# A nanobody against a YorD domain-containing protein

The binder covered a patch of strands and loops on a bacteriophage SP-beta YorD domain-containing protein from Paenibacillus. This surface offered aromatic rings and prolines for packing, along with exposed backbone and acidic side chains for polar contacts.

Target sequence: MKEAIKVNLDGFYIEPTLVADSVTGVFPITELPEKESASTDFSNTEKSNEPVTVGYMVAVEVPTGLYKPRWNFDLEEWVEGLTQQEIDALHQKQQEPASTTEMIGRQLVELKLQSMQQKNEIDSLKQQLANAQTSK

Starting nanobody: QVQLQESGGGLVQPGGSLRLSCAASGSIDGILLTGWYRQDPGKGRELVALIWKGGSTMYAGSVKGRFTISRDNAKNTVYLEMSSLKPEDTAVYYCNATKRLSLTSHEPFWGQGTQVTVSS

A model of the two together, with the target as the first chain:
Amino acid sequence: MKEAIKVNLDGFYIEPTLVADSVTGVFPITELPEKESASTDFSNTEKSNEPVTVGYMVAVEVPTGLYKPRWNFDLEEWVEGLTQQEIDALHQKQQEPASTTEMIGRQLVELKLQSMQQKNEIDSLKQQLANAQTSK
Amino acid sequence: QVQLQESGGGLVQPGGSLRLSCAASGSIDGILLTGWYRQDPGKGRELVALIWKGGSTMYAGSVKGRFTISRDNAKNTVYLEMSSLKPEDTAVYYCNATKRLSLTSHEPFWGQGTQVTVSS
Repeated sequence: MKEAIKVNLDGFYIEPTLVADSVTGVFPITELPEKESASTDFSNTEKSNEPVTVGYMVAVEVPTGLYKPRWNFDLEEWVEGLTQQEIDALHQKQQEPASTTEMIGRQLVELKLQSMQQKNEIDSLKQQLANAQTSK
Repeated sequence: QVQLQESGGGLVQPGGSLRLSCAASGSIDGILLTGWYRQDPGKGRELVALIWKGGSTMYAGSVKGRFTISRDNAKNTVYLEMSSLKPEDTAVYYCNATKRLSLTSHEPFWGQGTQVTVSS
């Protein structure tokens, strides 16, 4: 079993799921419009048996260092989903003096940023190790 | 507005081969992927094969190794080459193209379907 990621139509990460190791690539998640057996004729599901795409399954590992992972359908790769402005705003909030509640929230953001940096360092060391025959 | 014209269906004996074609016309800029679905009587449509704009392909397990999807960009046409056909491949085959209209809107376009019948 391996991990695959459900994304919405904009490509944003929604949730992980488990798939067989043989599953690869990117494929649509489809639903049939509801064939309402109810008495109403105004059902949105009366559009034949044509499936609609509600999202995609991405069986590609999410790289480290992304604040908000987003699948880019044109490049066929994971990209950063936040703008630089949004990232900057996160860092500016961390700098303001604040009440106890606000200070706790800023400490959580700081810890998240530190965790991301530590994960990047771990991934770099893993890459060096994965080169197999070289010492650190 | 995308029009899809399907061709190549028909009657074939078990073990035989067919080639389905799906020619796209109209406002085809923004098509993200094209593929084939099929529908057995009494069942819903199921994905058979798809090809992404960048060339990546995917196949249903039941057809892997027997069917091949390909694209001719000069003709805006996607092909499904079917070999080693079995009676369970009998279905109406639909071409589908998905066009990205916006970051949150993917619009499907469907052909009218072509019948494939595998029978002795």

Numbering runs sequentially along each chain, without an antibody scheme, and residues belong to the binder unless marked as the target's. All structures and effects of mutations were computed, and none was measured.

## 1. W52M + L103V + H106M

The model said these mutations greatly weakened the interface, leaving no reliable pose. In the starting design, the first reference, W52 in CDR2 and H106 in CDR3 each hydrogen-bonded to target backbone and packed against target Y56 and F73, while L103 made a backbone bond to target D10. Methionine offers neither a ring nor a side-chain donor, a plausible cost, though no mutation was isolated.

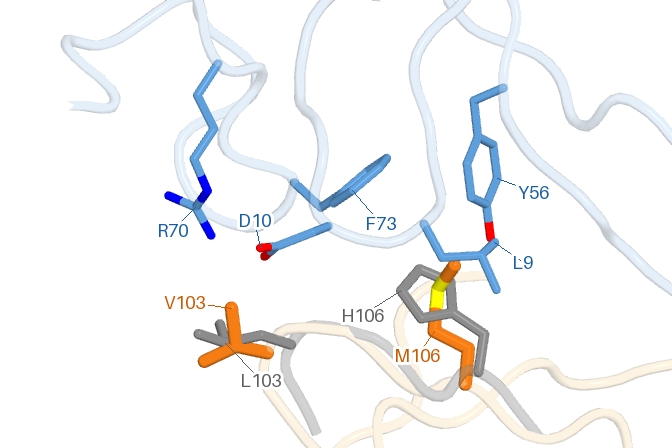
H106M and L103V overlaid on the reference pose near target L9, D10 and Y56, with old side chains gray, new ones orange and target residues blue. Throughout, dashed lines are the polar contacts of just the one model drawn; a bond that most other predictions lack is treated as absent in the text.

## 2. L33I + S56G + T98R + R100Y

With these changes, the binder was predicted to bind far worse and could not be placed with confidence. S56 had hydrogen-bonded to target E76, and R100 had formed a salt bridge with target D74. Losing those partners may have hurt, as may crowding near target Y56, which L33 and T98 had only grazed.

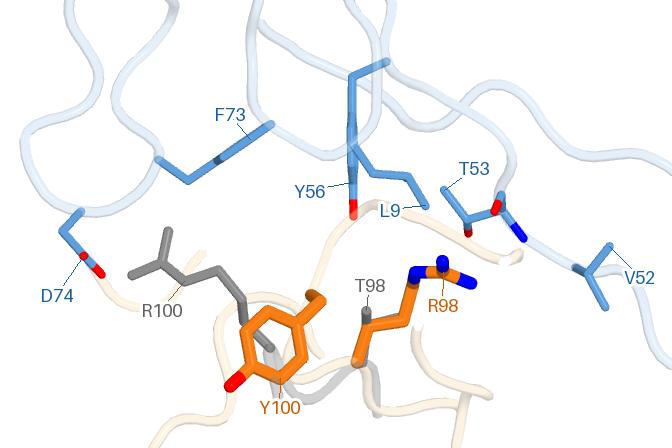
R100Y and T98R overlaid on the reference pose near target T53, Y56 and D74.

## 3. T98Y

For T98Y alone, predicted affinity fell sharply, and no dependable pose emerged. The small CDR3 threonine had just reached target Y56, so a bulky ring probably lacked room there.

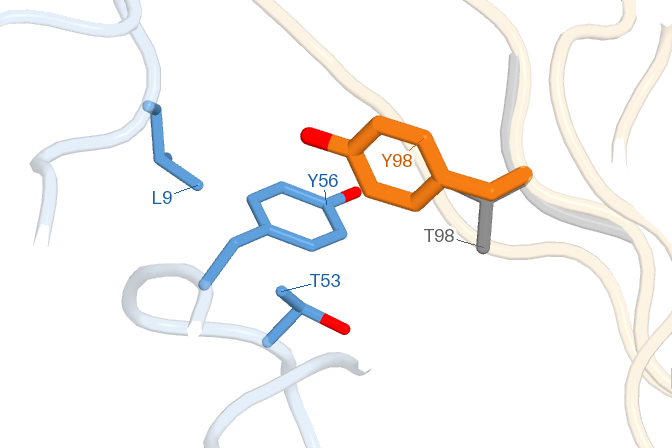
T98Y overlaid on the reference pose near target L9, T53 and Y56.

## 4. G54R

The model indicated that G54R strengthened the interface, and this variant became the reference. The CDR2 glycine had offered only a backbone hydrogen bond to target E76. Arginine kept it and lay against target L75 and E76, while K53 gained a backbone bond to the same glutamate. The long side chain probably helped by covering more surface, as no salt bridge appeared.

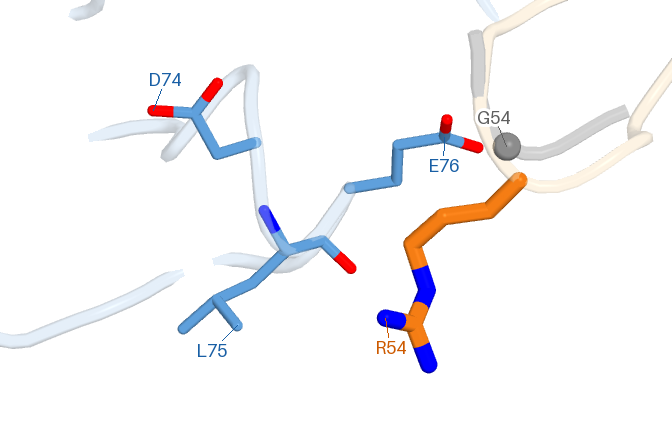
G54R beside target D74, L75 and E76.

## 5. R54F + R100L + L103N + H106M

Once these mutations were made, the binder was expected to bind far worse, and its pose became uncertain. They removed two positive charges beside target D74 and E76, along with the H106 hydrogen bonds to target L9 and Y56. Hydrophobic replacements probably suited these polar partners poorly.

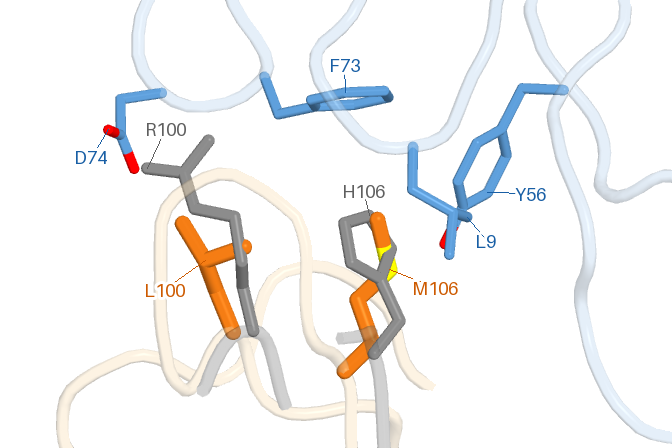
H106M and R100L overlaid on the reference pose near target L9, Y56, F73 and D74.

## 6. M58F + T104G

This pair brought a large rise in predicted affinity and was carried forward. F58 in CDR2 rested on target F27, as methionine had, while G104 in CDR3 brushed target L9 and D10. Framework Y37 and L47 picked up packing against target P51 and P28, respectively, although K53 lost its backbone bond. Pairing two aromatic rings may have helped, as may a more flexible loop, but the contributions were not separated.

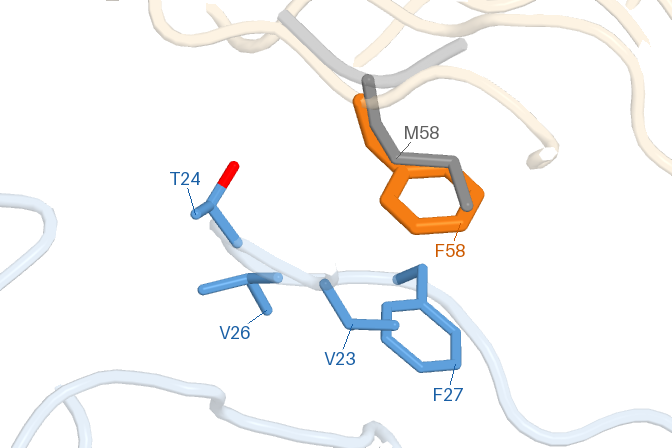
M58F beside target V26 and F27.

## 7. T98N

According to the model, T98N weakened the interface. Threonine's light contact with target Y56 disappeared, asparagine found no lasting partner, and H106 stopped packing against target L9. An unpaired amide may have unsettled this part of CDR3.

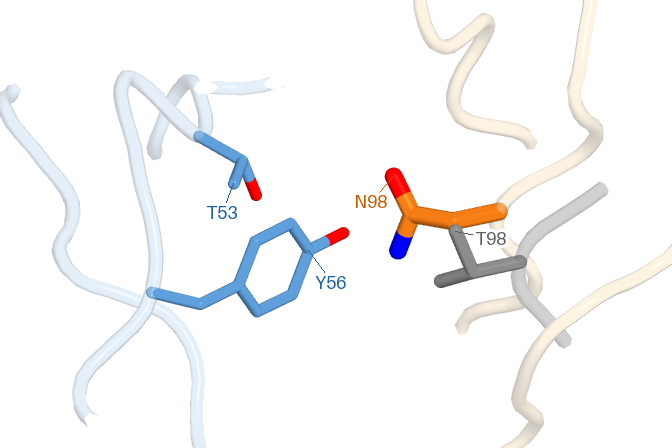
T98N near target T53 and Y56.

## 8. L50N + R54G + F58D + H106D

Given these mutations, the binder was predicted to bind much more weakly, with no trustworthy pose. L50 and F58 had covered target F27, H106 had lain against target L9, Y56 and F73, and R54 had covered target L75. Placing polar or charged groups on such hydrophobic surfaces was probably costly, and glycine gave up the arginine's packing.

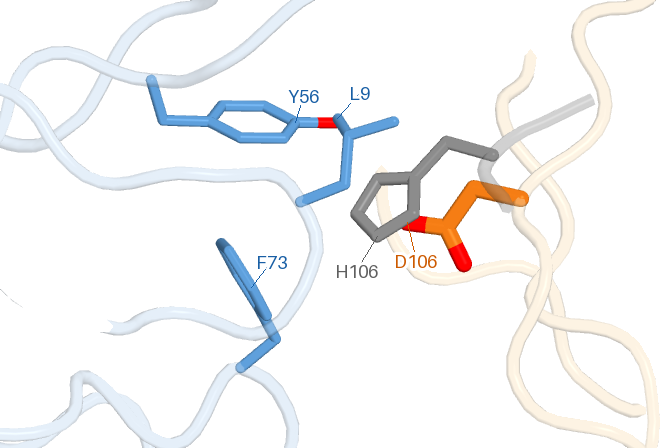
H106D overlaid on the reference pose near target L9, Y56 and F73.

## 9. R54N + G55L + R100M + G104L

Predicted affinity dropped steeply for this variant, whose placement was unresolved. Both arginines facing target D74 to E76 were gone. Leucines also replaced two glycines at the interface's edge, possibly crowding it or restricting the loops.

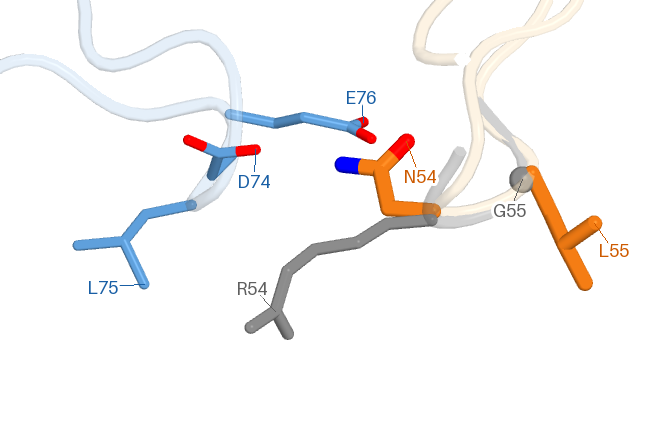
R54N and G55L overlaid on the reference pose near target D74, L75 and E76.

## 10. L32I + S56T + T98L + L103T

The model judged that this set weakened the interface. I32 still packed against target F73, T56 still bonded to target E76, and L98 added packing on target Y56. However, T103 lost touch with target D10, framework R45 lost a salt bridge to target E50, and L47 left target P28. These losses may have outweighed the gains, which included a restored K53 backbone bond.

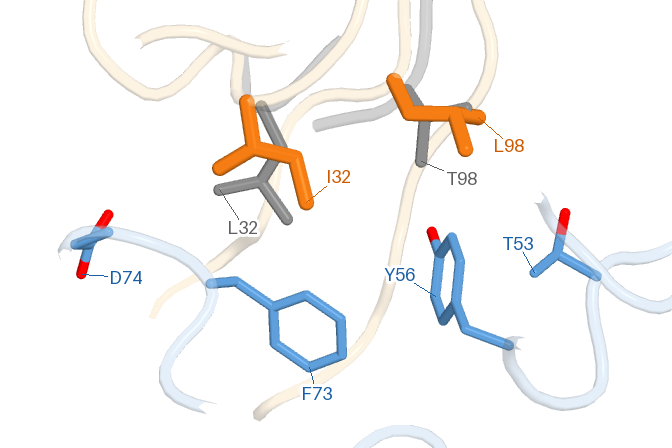
L32I and T98L near target T53, Y56 and F73.

## 11. L50M + R54K + G104D + H106S

With these substitutions, the binder was expected to bind worse. M50 preserved the packing on target F27 and P28, and K54 stayed against target E76. The likelier liabilities were D104, which put a negative charge beside target D10, and S106, apparently too short to keep any of histidine's contacts.

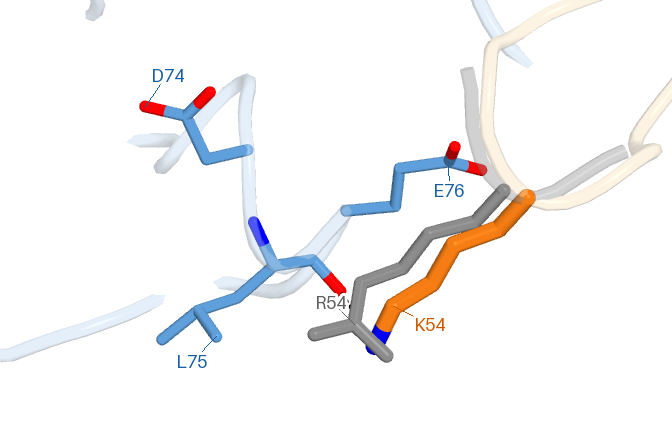
R54K beside target D74, L75 and E76.

## 12. T98N + L103P + H106Q

Predicted affinity improved with this trio, which became the reference. Q106 kept histidine's hydrogen bonds to target Y56 and the backbone of target L9, though it no longer reached target F73. P103 only skimmed target D10. N98, unpaired in variant 7, now bonded to target T53 and Y56, suggesting that the accompanying mutations helped position it. A mutation that was unfavorable alone could thus belong to a favorable combination.

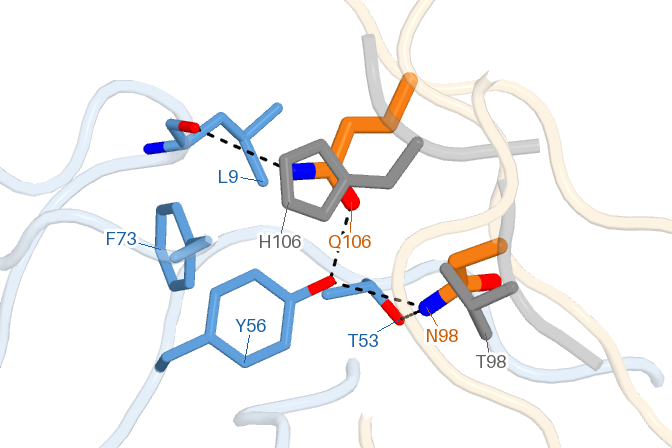
H106Q and T98N among target L9, T53, Y56 and F73.

## 13. E107R

In the model, E107R left the interface about as strong as before, and the reference stood. Neither side chain made a steady contact with the target, which probably explains why reversing this CDR3 charge mattered little.

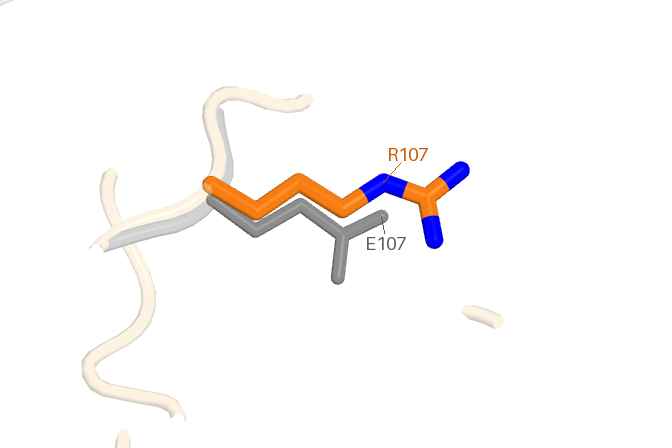
E107R, with no target residue close enough to be drawn.

## 14. L33N

Carrying L33N, the binder was predicted to bind about equally well, and the mutation was not kept. This CDR1 position traded packing on target Y56 for a hydrogen bond to it. Meanwhile L50 lost contact with target F27 and P28, and N98 lost its bond to target T53, so gains and losses may have cancelled.

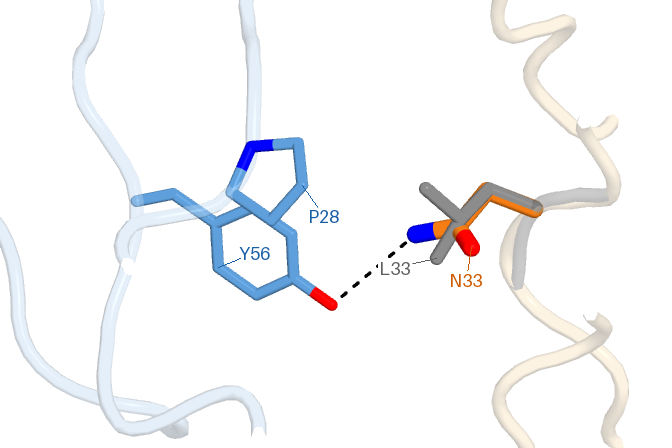
L33N near target P28 and Y56.

## 15. L33N + S56N + E107R + P108S

This combination raised predicted affinity and became the reference. N33 bonded to target Y56, N56 maintained the bond to target E76, and S108 reached target T53 with a hydrogen bond that proline had not offered. W52 and K53 also gained contacts with target E76, while Y37 and L47 lost their packing and R45 its salt bridge. Since L33N and E107R were each neutral alone, the benefit probably involved S56N, P108S or cooperation among the mutations.

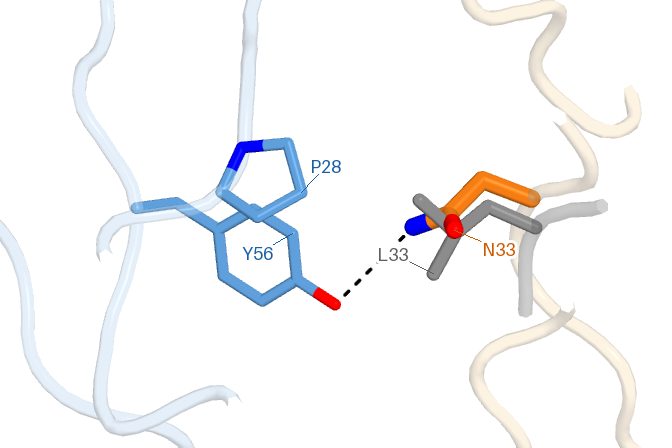
L33N beside target P28 and Y56.

## 16. L32I + W52F + N56T + F58E

The model said this set greatly weakened the interface. I32 and T56 preserved their positions' contacts. F52, lacking tryptophan's ring NH and breadth, lost the bond to the backbone of target V26 and the packing on target Y56 and F73. E58 bonded to that backbone but brought a charge against target F27, and K64 lost its bond to target S22. The two aromatic positions were the likeliest sources of the loss.

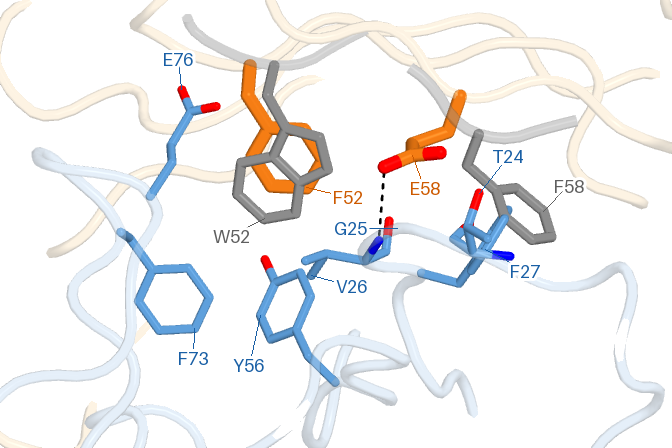
W52F and F58E among target V26, F27, Y56, F73 and E76.

## What this target wants from a binder

Variant 15 was the best overall, with a confidently modelled interface and far better predicted binding than the start. It carried L33N + G54R + S56N + M58F + T98N + L103P + T104G + H106Q + E107R + P108S.

Final sequence: QVQLQESGGGLVQPGGSLRLSCAASGSIDGILNTGWYRQDPGKGRELVALIWKRGNTFYAGSVKGRFTISRDNAKNTVYLEMSSLKPEDTAVYYCNANKRLSPGSQRSFWGQGTQVTVSS

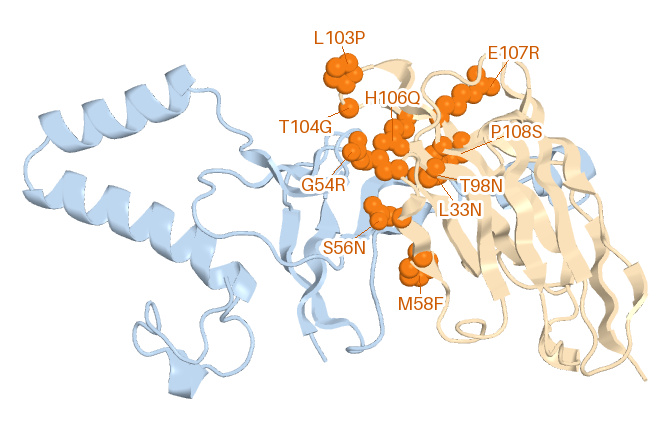
The whole final complex, with the target pale blue, the binder pale orange and side chains that differ from the start as orange spheres.

The predictions favored hydrophobic contacts built around W52, which both bonded to target backbone and packed against target V26, Y56 and F73. Around it, L32 met target F73, L50 met target P28 and aromatic F58 met target F27, while framework R45 and W110 covered target E50 and P51.

Along target D74 to E76, they favored arginine at binder positions 54 and 100 and a small hydrogen-bonding residue at 56. Only G54R improved predicted binding on its own. Near target L9, T53 and Y56, the preferred design used the neutral polar set of N33, N98, Q106 and S108, with histidine also serving at 106.

The predictions disfavored a bulky ring at binder position 98, and asparagine there without its accompanying mutations. On evidence from combined mutations only, they also argued against replacing W52 or R100, removing the hydrogen bonds at 106, and placing acidic side chains beside target D10 or F27.